# Nanobody design against a Vagococcus Se/S carrier-like domain

The target is a putative Se/S carrier protein-like domain-containing protein from Vagococcus.

Target sequence: MNEYYLLSFDSTHQAIKSETLLKGTDYTFRLIPTPGEITAGCGLTLKTEQDVHAIVDFLKERSITWHGLYQVISESGTKVYQEIK

Starting nanobody, numbered sequentially along the chain: QVQLVESGGGLVQAGGSLRLSCTASGYISSDTVYAWYRQAPGKERELVAAISSDGLTAYADSVKGRFTISRDNTKNTVSLQMDSLKPEDTAVYYCNAEVKRPSTGRFEHFWGQGTQVTVSS

Folding the sequences together gives this model.
Amino acid sequence: MNEYYLLSFDSTHQAIKSETLLKGTDYTFRLIPTPGEITAGCGLTLKTEQDVHAIVDFLKERSITWHGLYQVISESGTKVYQEIK
Amino acid sequence: QVQLVESGGGLVQAGGSLRLSCTASGYISSDTVYAWYRQAPGKERELVAAISSDGLTAYADSVKGRFTISRDNTKNTVSLQMDSLKPEDTAVYYCNAEVKRPSTGRFEHFWGQGTQVTVSS
Repeated sequence: MNEYYLLSFDSTHQAIKSETLLKGTDYTFRLIPTPGEITAGCGLTLKTEQDVHAIVDFLKERSITWHGLYQVISESGTKVYQEIK
Repeated sequence: QVQLVESGGGLVQAGGSLRLSCTASGYISSDTVYAWYRQAPGKERELVAAISSDGLTAYADSVKGRFTISRDNTKNTVSLQMDSLKPEDTAVYYCNAEVKRPSTGRFEHFWGQGTQVTVSS
């Protein structure tokens, strides 16, 4: 798997709420320690290999905010982090 | 304005258990979120577990099923039960409190001094 998405949060509170809401769905995700290569307000970051826009829309509808959204692509053993709007 | 004091670290054999404790004092809001972070030599500090004021928890994938975070709001304590310890869990563990400033709405982090956990093989 050479491609996945990261969603970072402004607070640990928002990261916890996001996991709680997403556990009630069929979306695939996990929480990882926030990589040093991205910006965040807390040490938890959501990682998913599925289309992240479905997750983002779900969270928006439930008034969750996040810090940043990133696509990560592995290229010749090097990860490239690209912020998405 | 928030003081955090950790205890419970030490040396333990692989497969063993430790329980860390952290007591908070000062201006602690009912909305405070507690977390445990760890930092191994030469590595970045990483969050391992967090617990919200209403008891919702989150864990880093590397510790899921082995670590349990809990809090006692009457004593302003947060604990981390660490079971099935591995040498890679060796680190300084820090208690963290995330507090929302009422005047700005921004989050501020307070840190304890850290407690060493060493897991020998």

All structures and effects on binding described here are model predictions, not laboratory measurements.

## 1. A50K and S52V

This CDR2 mutant ranks far lower than the starting design, which stays the template. Binder Ala50 rests against Ile16 on the target's helix, and binder Ser52 just grazes that residue. The mutant has no reliable pose. A long, charged lysine may fit poorly beside isoleucine, but the valine could also be responsible.

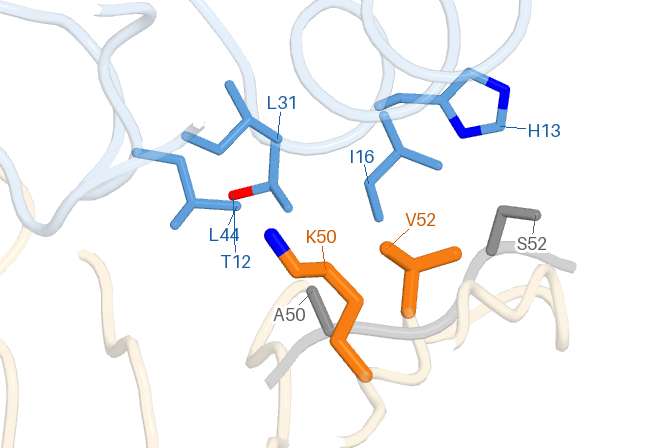
A50K and S52V with target Thr12, His13 and Ile16, showing old side chains in gray, new ones in orange and target residues in blue. The close-ups each come from a single predicted structure, whose polar contacts are dashed; the text follows the consensus of the predictions, so the two can differ.

## 2. V33N and S52L

The pair is predicted to impair binding severely and is dropped. In the template, CDR1 residue Val33 lies against target Thr12 and His13. Asparagine makes that spot polar, while leucine adds bulk near target Ile16. Either might disturb the fit, and no dependable pose emerges to distinguish them.

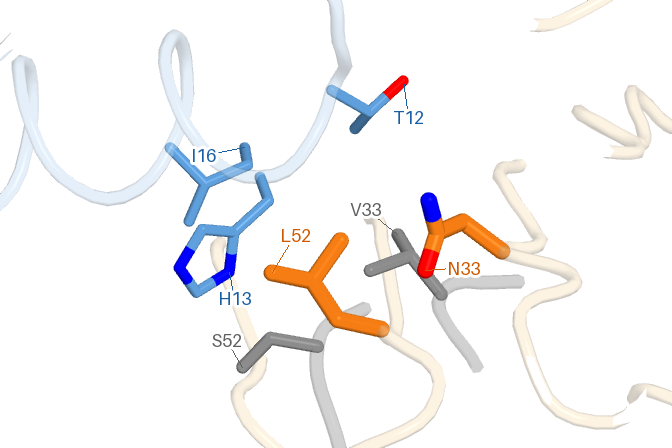
V33N and S52L with target Thr12, His13 and Ile16.

## 3. L56M, A58S and F107Y

This mutant scores above the template and replaces it. In CDR2, Met56 keeps leucine's contacts with target Ile16 and Thr20. Binder Ala58 only brushes the target, whereas Ser58 hydrogen-bonds to target Glu19. In CDR3, Tyr107 sits against target Ser11 as phenylalanine did. The new hydrogen bond is a plausible benefit, though no change is tested alone.

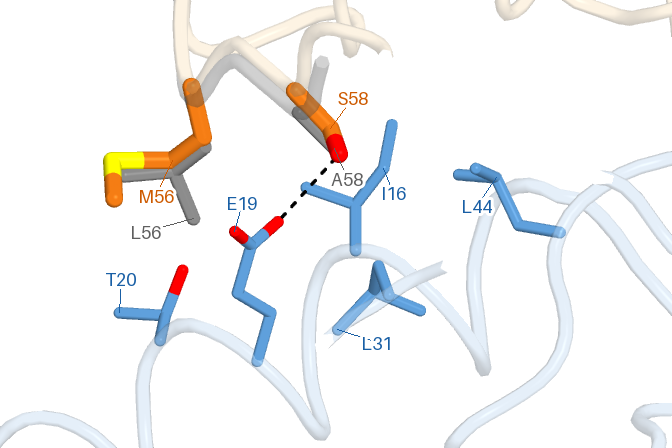
L56M and A58S with target Ile16, Glu19 and Thr20.

## 4. V33I, T57Y and Y107H

Together these changes rank much lower, and none is kept. Isoleucine enlarges the side chain facing target Thr12 and His13, tyrosine adds a ring where CDR2 skims target Glu19, and histidine shrinks the ring beside target Ser11. Crowding or lost packing is possible, but the pose is too uncertain to tell.

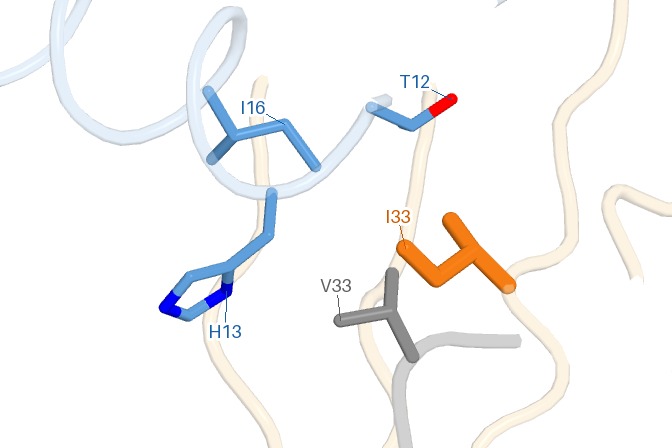
V33I with target Thr12, His13 and Ile16.

## 5. V33A

On its own, V33A is predicted to be very harmful, so the template stands. Alanine removes two methyl groups from the side chain touching target Thr12 and His13, and the model no longer places the nanobody with confidence. This version of CDR1 may depend on that packing.

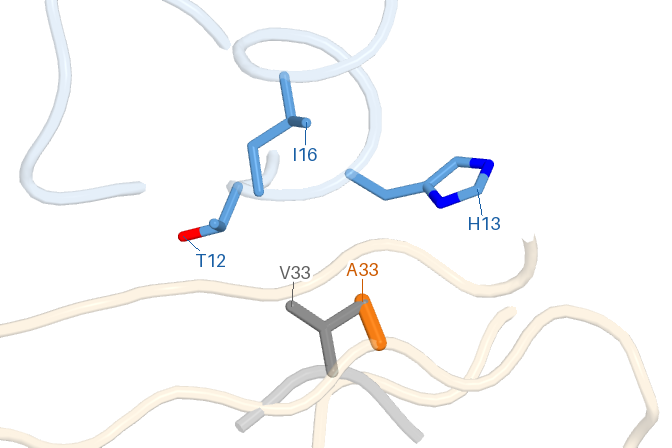
V33A with target Thr12, His13 and Ile16.

## 6. D31I and V33A

The double mutant ranks higher and becomes the template. Binder Ala33 retains target Thr12 but gives up His13. In CDR3, Glu98 gains a hydrogen bond to target Ser11, and His109 gains one to the backbone of target Asp10. Framework Glu46 loses its contact with target Pro33.

Comparison with mutant 5 shows that D31I makes the difference when Ala33 is present. Yet neither aspartate nor isoleucine at binder position 31 touches the target consistently, so the effect may be indirect, perhaps through the shape of CDR1.

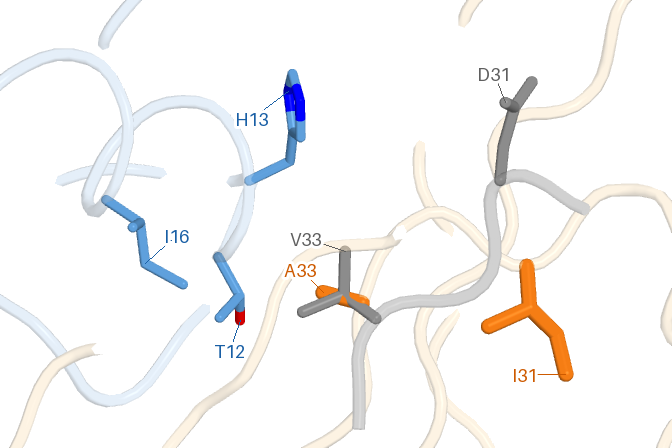
V33A and D31I with target Thr12, His13 and Ile16.

## 7. S52R, D54K and M56K

This CDR2 mutant scores far below the template and is set aside. In the template, Ser52 touches target His13, Asp54 lies at its edge, and Met56 covers target Ile16, Lys17 and Thr20. The mutant yields no trustworthy pose. Its added positive charge may be repelled by target Lys17 and is probably a poor match for Ile16.

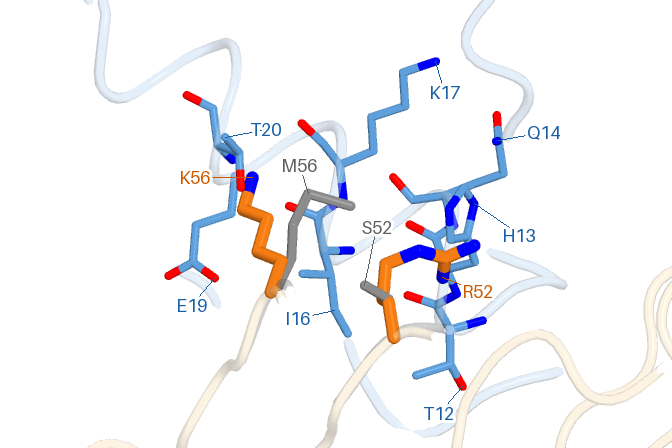
M56K and S52R, laid onto the template's pose, with target His13, Ile16, Lys17 and Thr20.

## 8. S52T and S58L

The pair is predicted to be harmless but no better, leaving the template unchanged. Binder Thr52 keeps target His13 and also reaches Ile16. Binder Leu58 trades serine's hydrogen bond to target Glu19 for nonpolar contact with target Ile16 and Leu44. Binder Met56 exchanges target Thr20 for His13, and binder His109 picks up target Cys42. Gains and losses may roughly cancel.

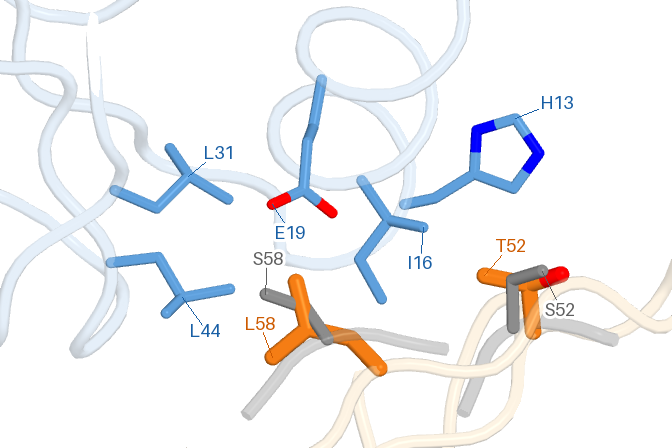
S58L and S52T with target His13, Ile16, Glu19 and Leu44.

## 9. S52D and Y107N

Predicted binding is badly impaired, and both changes are discarded. Binder Asp52 adds target Ile16 to serine's His13 contact, and binder Asn107 still touches target Ser11. However, binder Glu98 and His109 lose their hydrogen bonds to the backbone of target His13 and Asp10, respectively, and binder Met56 leaves target Lys17. A charge against isoleucine, or the missing aromatic ring, could unsettle the interface.

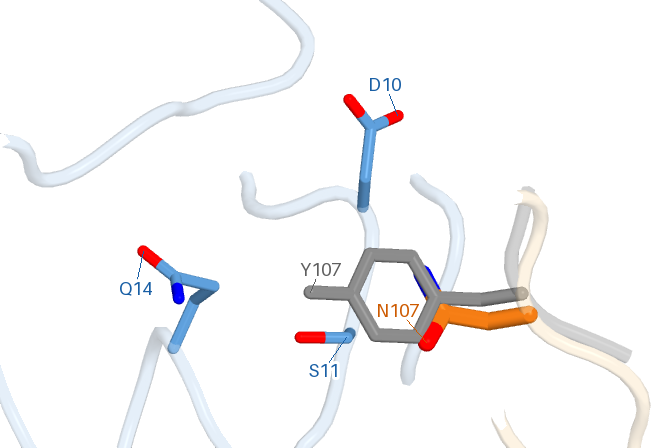
Y107N with target Asp10, Ser11 and Gln14.

## 10. A50T, S52K and S58L

The mutant ranks far lower and is not carried forward. The nanobody adopts a different pose, in which Thr50 loses alanine's contact with target Ile16 and Lys52 meets target Thr12 in place of His13. Binder Leu58 touches target Ile16, without serine's bond to Glu19. Since mutant 8 tolerates Leu58, the larger residues at binder positions 50 and 52 are the likelier cause.

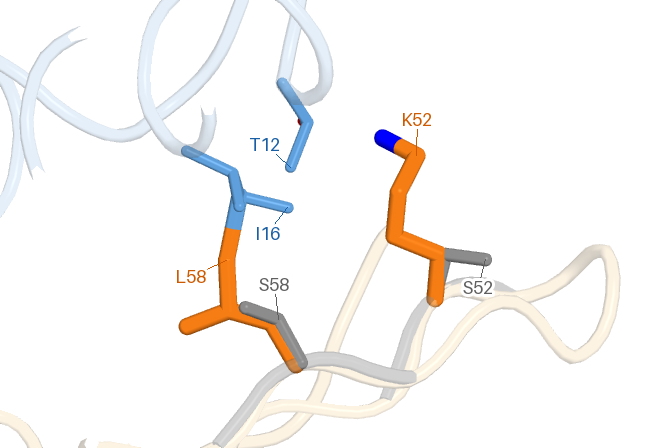
S58L and S52K with target Thr12 and Ile16, the template laid onto the mutant's pose.

## 11. I51L

I51L scores level with the template and is not adopted. Both isomers make only glancing contact with target Ile16, so this CDR2 side chain probably contributes little directly. In the framework, Glu46 regains target Pro33, while Glu44 approaches the similarly charged Glu37 of the target.

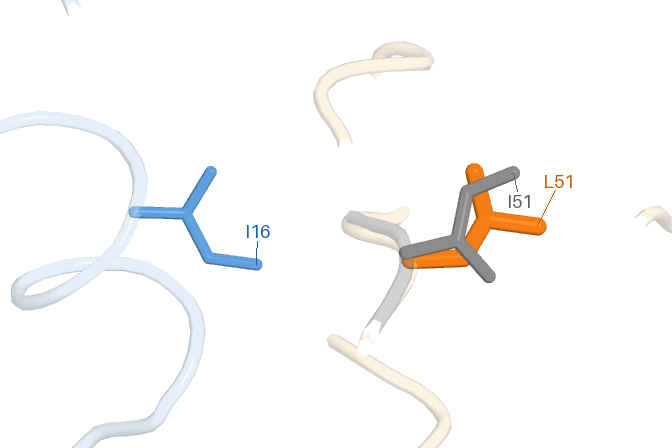
I51L with target Ile16.

## 12. T32D, Y107E and H109L

These changes are predicted to be strongly harmful, and the template stays. Binder Asp32 loses threonine's faint contact with target His13. Binder Glu107 leaves target Ser11 and only skirts Asp10 and Gly41. Binder Leu109 touches target Gly43 but cannot make histidine's hydrogen bonds to the backbone of target Asp10 and Gly41.

The pose shifts, creating contacts with target Lys23, Leu31 and Pro33 but breaking others, including the salt bridge from binder Asp61 to target Arg30. The lost hydrogen bonds and an acid near target Asp10 are both plausible causes.

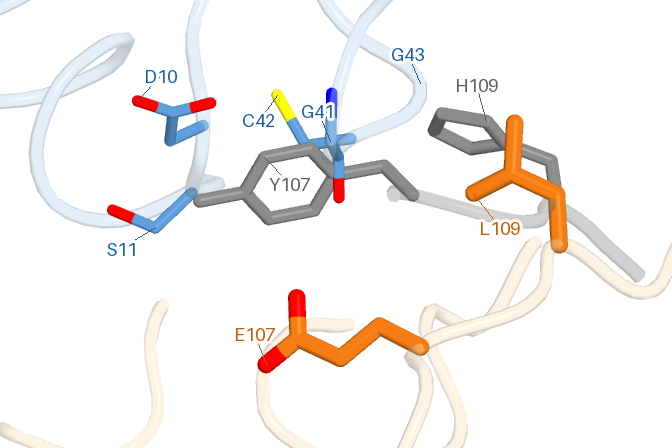
H109L and Y107E with target Asp10, Ser11, Gly41 and Gly43, the template laid onto the mutant's pose.

## 13. Y107G

Y107G ranks lower, so tyrosine is retained. Glycine replaces the ring's packing against target Ser11 with a main-chain hydrogen bond to target Asp10, and binder Arg106 bonds to target His67. Meanwhile, binder Glu98 loses its bond to target Ser11, and binder His109 its bond to the Asp10 backbone. The ring may help hold CDR3 in position for those interactions.

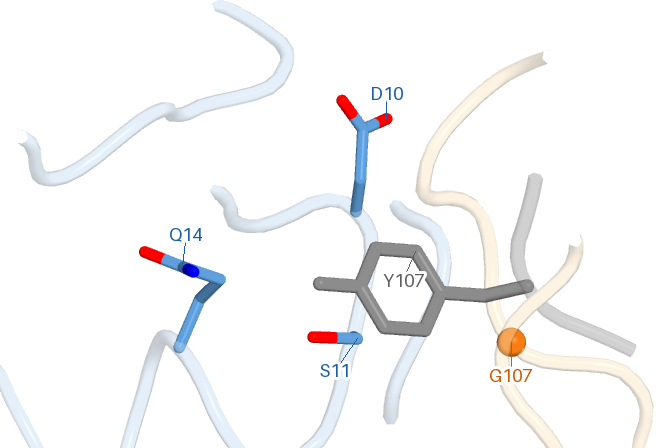
Y107G with target Asp10, Ser11 and Gln14.

## 14. S58F

This change is predicted to improve binding, and the mutant becomes the template. Binder position 58 gives up its hydrogen bond to target Glu19, and the phenyl ring settles against target Ile16, Leu31 and Leu44. Covering this hydrophobic patch between helix and strands appears to be worth more than the polar contact.

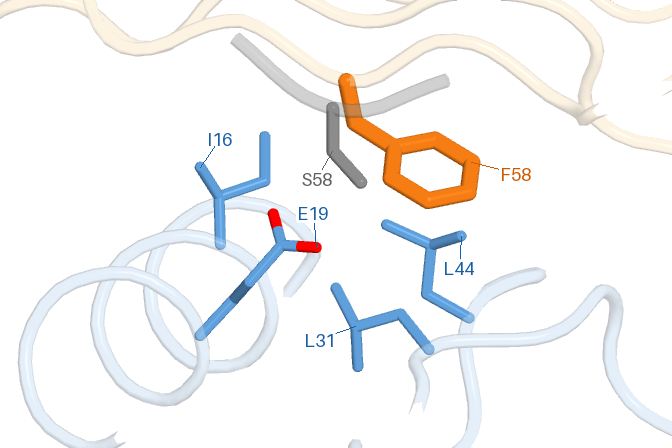
S58F with target Ile16, Glu19, Leu31 and Leu44.

## 15. Y107P and H109S

The mutant scores far below the template and is dropped. Binder Pro107 touches target Asp10 and Ser11, as tyrosine does. Binder Ser109, however, makes no lasting contact and seems too short to replace histidine's bonds to the backbone of target Asp10 and Gly41. That loss is a likely cause, although proline may also distort CDR3.

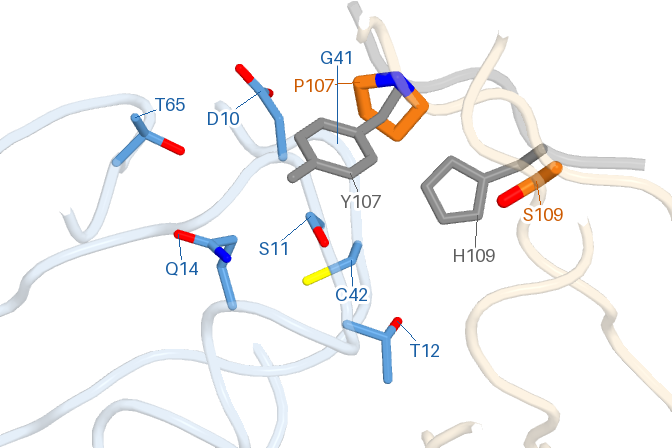
Y107P and H109S with target Asp10, Ser11 and Gly41.

## 16. D54P and F58L

This pair ranks lower, and the template is kept. Binder Pro54 sits more closely against target His13 than aspartate does. Binder Leu58 keeps phenylalanine's partners and adds target Ala15 and Glu19, while binder Ala33 and Ala50 pick up target His13 and Ile16, respectively. The added contacts do not explain the drop. Leucine may fill the patch less well, proline may strain CDR2, or binder Lys64 may suffer from its new proximity to target Lys23.

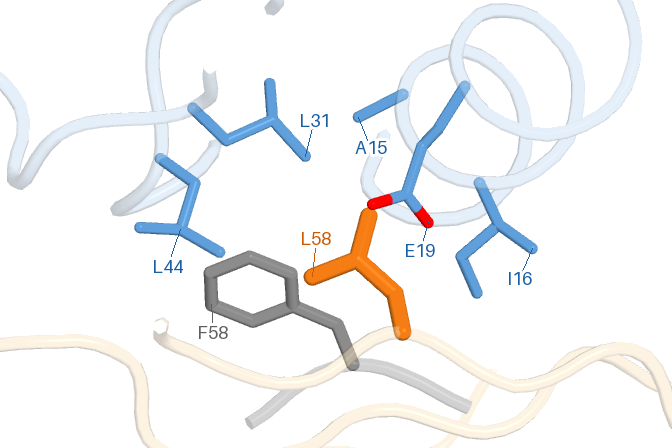
F58L with target Ala15, Ile16, Glu19, Leu31 and Leu44.

## The best design and what the target favors

Mutant 14 is the best overall. It carries D31I, V33A, L56M, A58F and F107Y, ranks far higher than the start, and has a confidently predicted interface.

Final sequence: QVQLVESGGGLVQAGGSLRLSCTASGYISSITAYAWYRQAPGKERELVAAISSDGMTFYADSVKGRFTISRDNTKNTVSLQMDSLKPEDTAVYYCNAEVKRPSTGRYEHFWGQGTQVTVSS

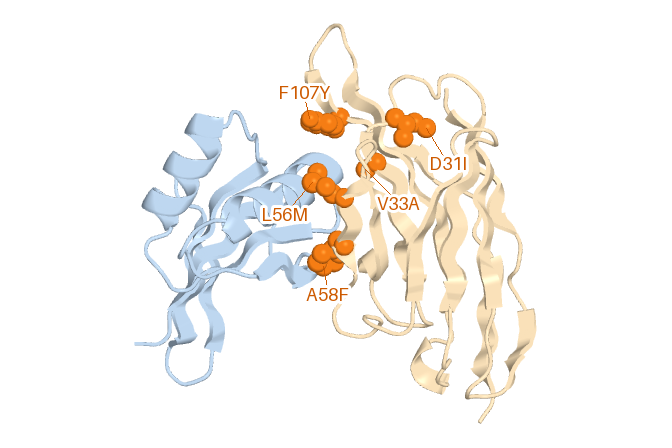
The final complex, with the target in pale blue, the nanobody in pale orange and side chains that differ from the start as orange spheres.

The predictions favor hydrophobic side chains over the target's helix and neighboring strands: Phe58 against target Ile16, Leu31 and Leu44, and Met56 along target Ile16, Lys17 and Thr20. Binder positions 50 and 52 seem best kept small and uncharged, although that evidence comes from combined changes. Binder Ala33 fares well with Ile31 and poorly with Asp31.

At the target's loops and the start of its helix, the predictions favor hydrogen-bonding side chains supported by a large aromatic ring. Binder Glu98 bonds to target Ser11 and the backbone of Thr12 and His13, binder His109 bonds to the backbone of target Asp10 and Gly41, and binder Tyr107 rests on target Asp10 and Ser11. The framework adds Tyr37 and Leu47 around target Gly43 and Leu44, plus Asp61 paired with target Arg30, though none of these is tested by mutation.

The predictions argue against adding charge to CDR2 opposite the target's helix, stripping the ring from binder position 107, or replacing binder His109 with a side chain that cannot bond to the target's backbone.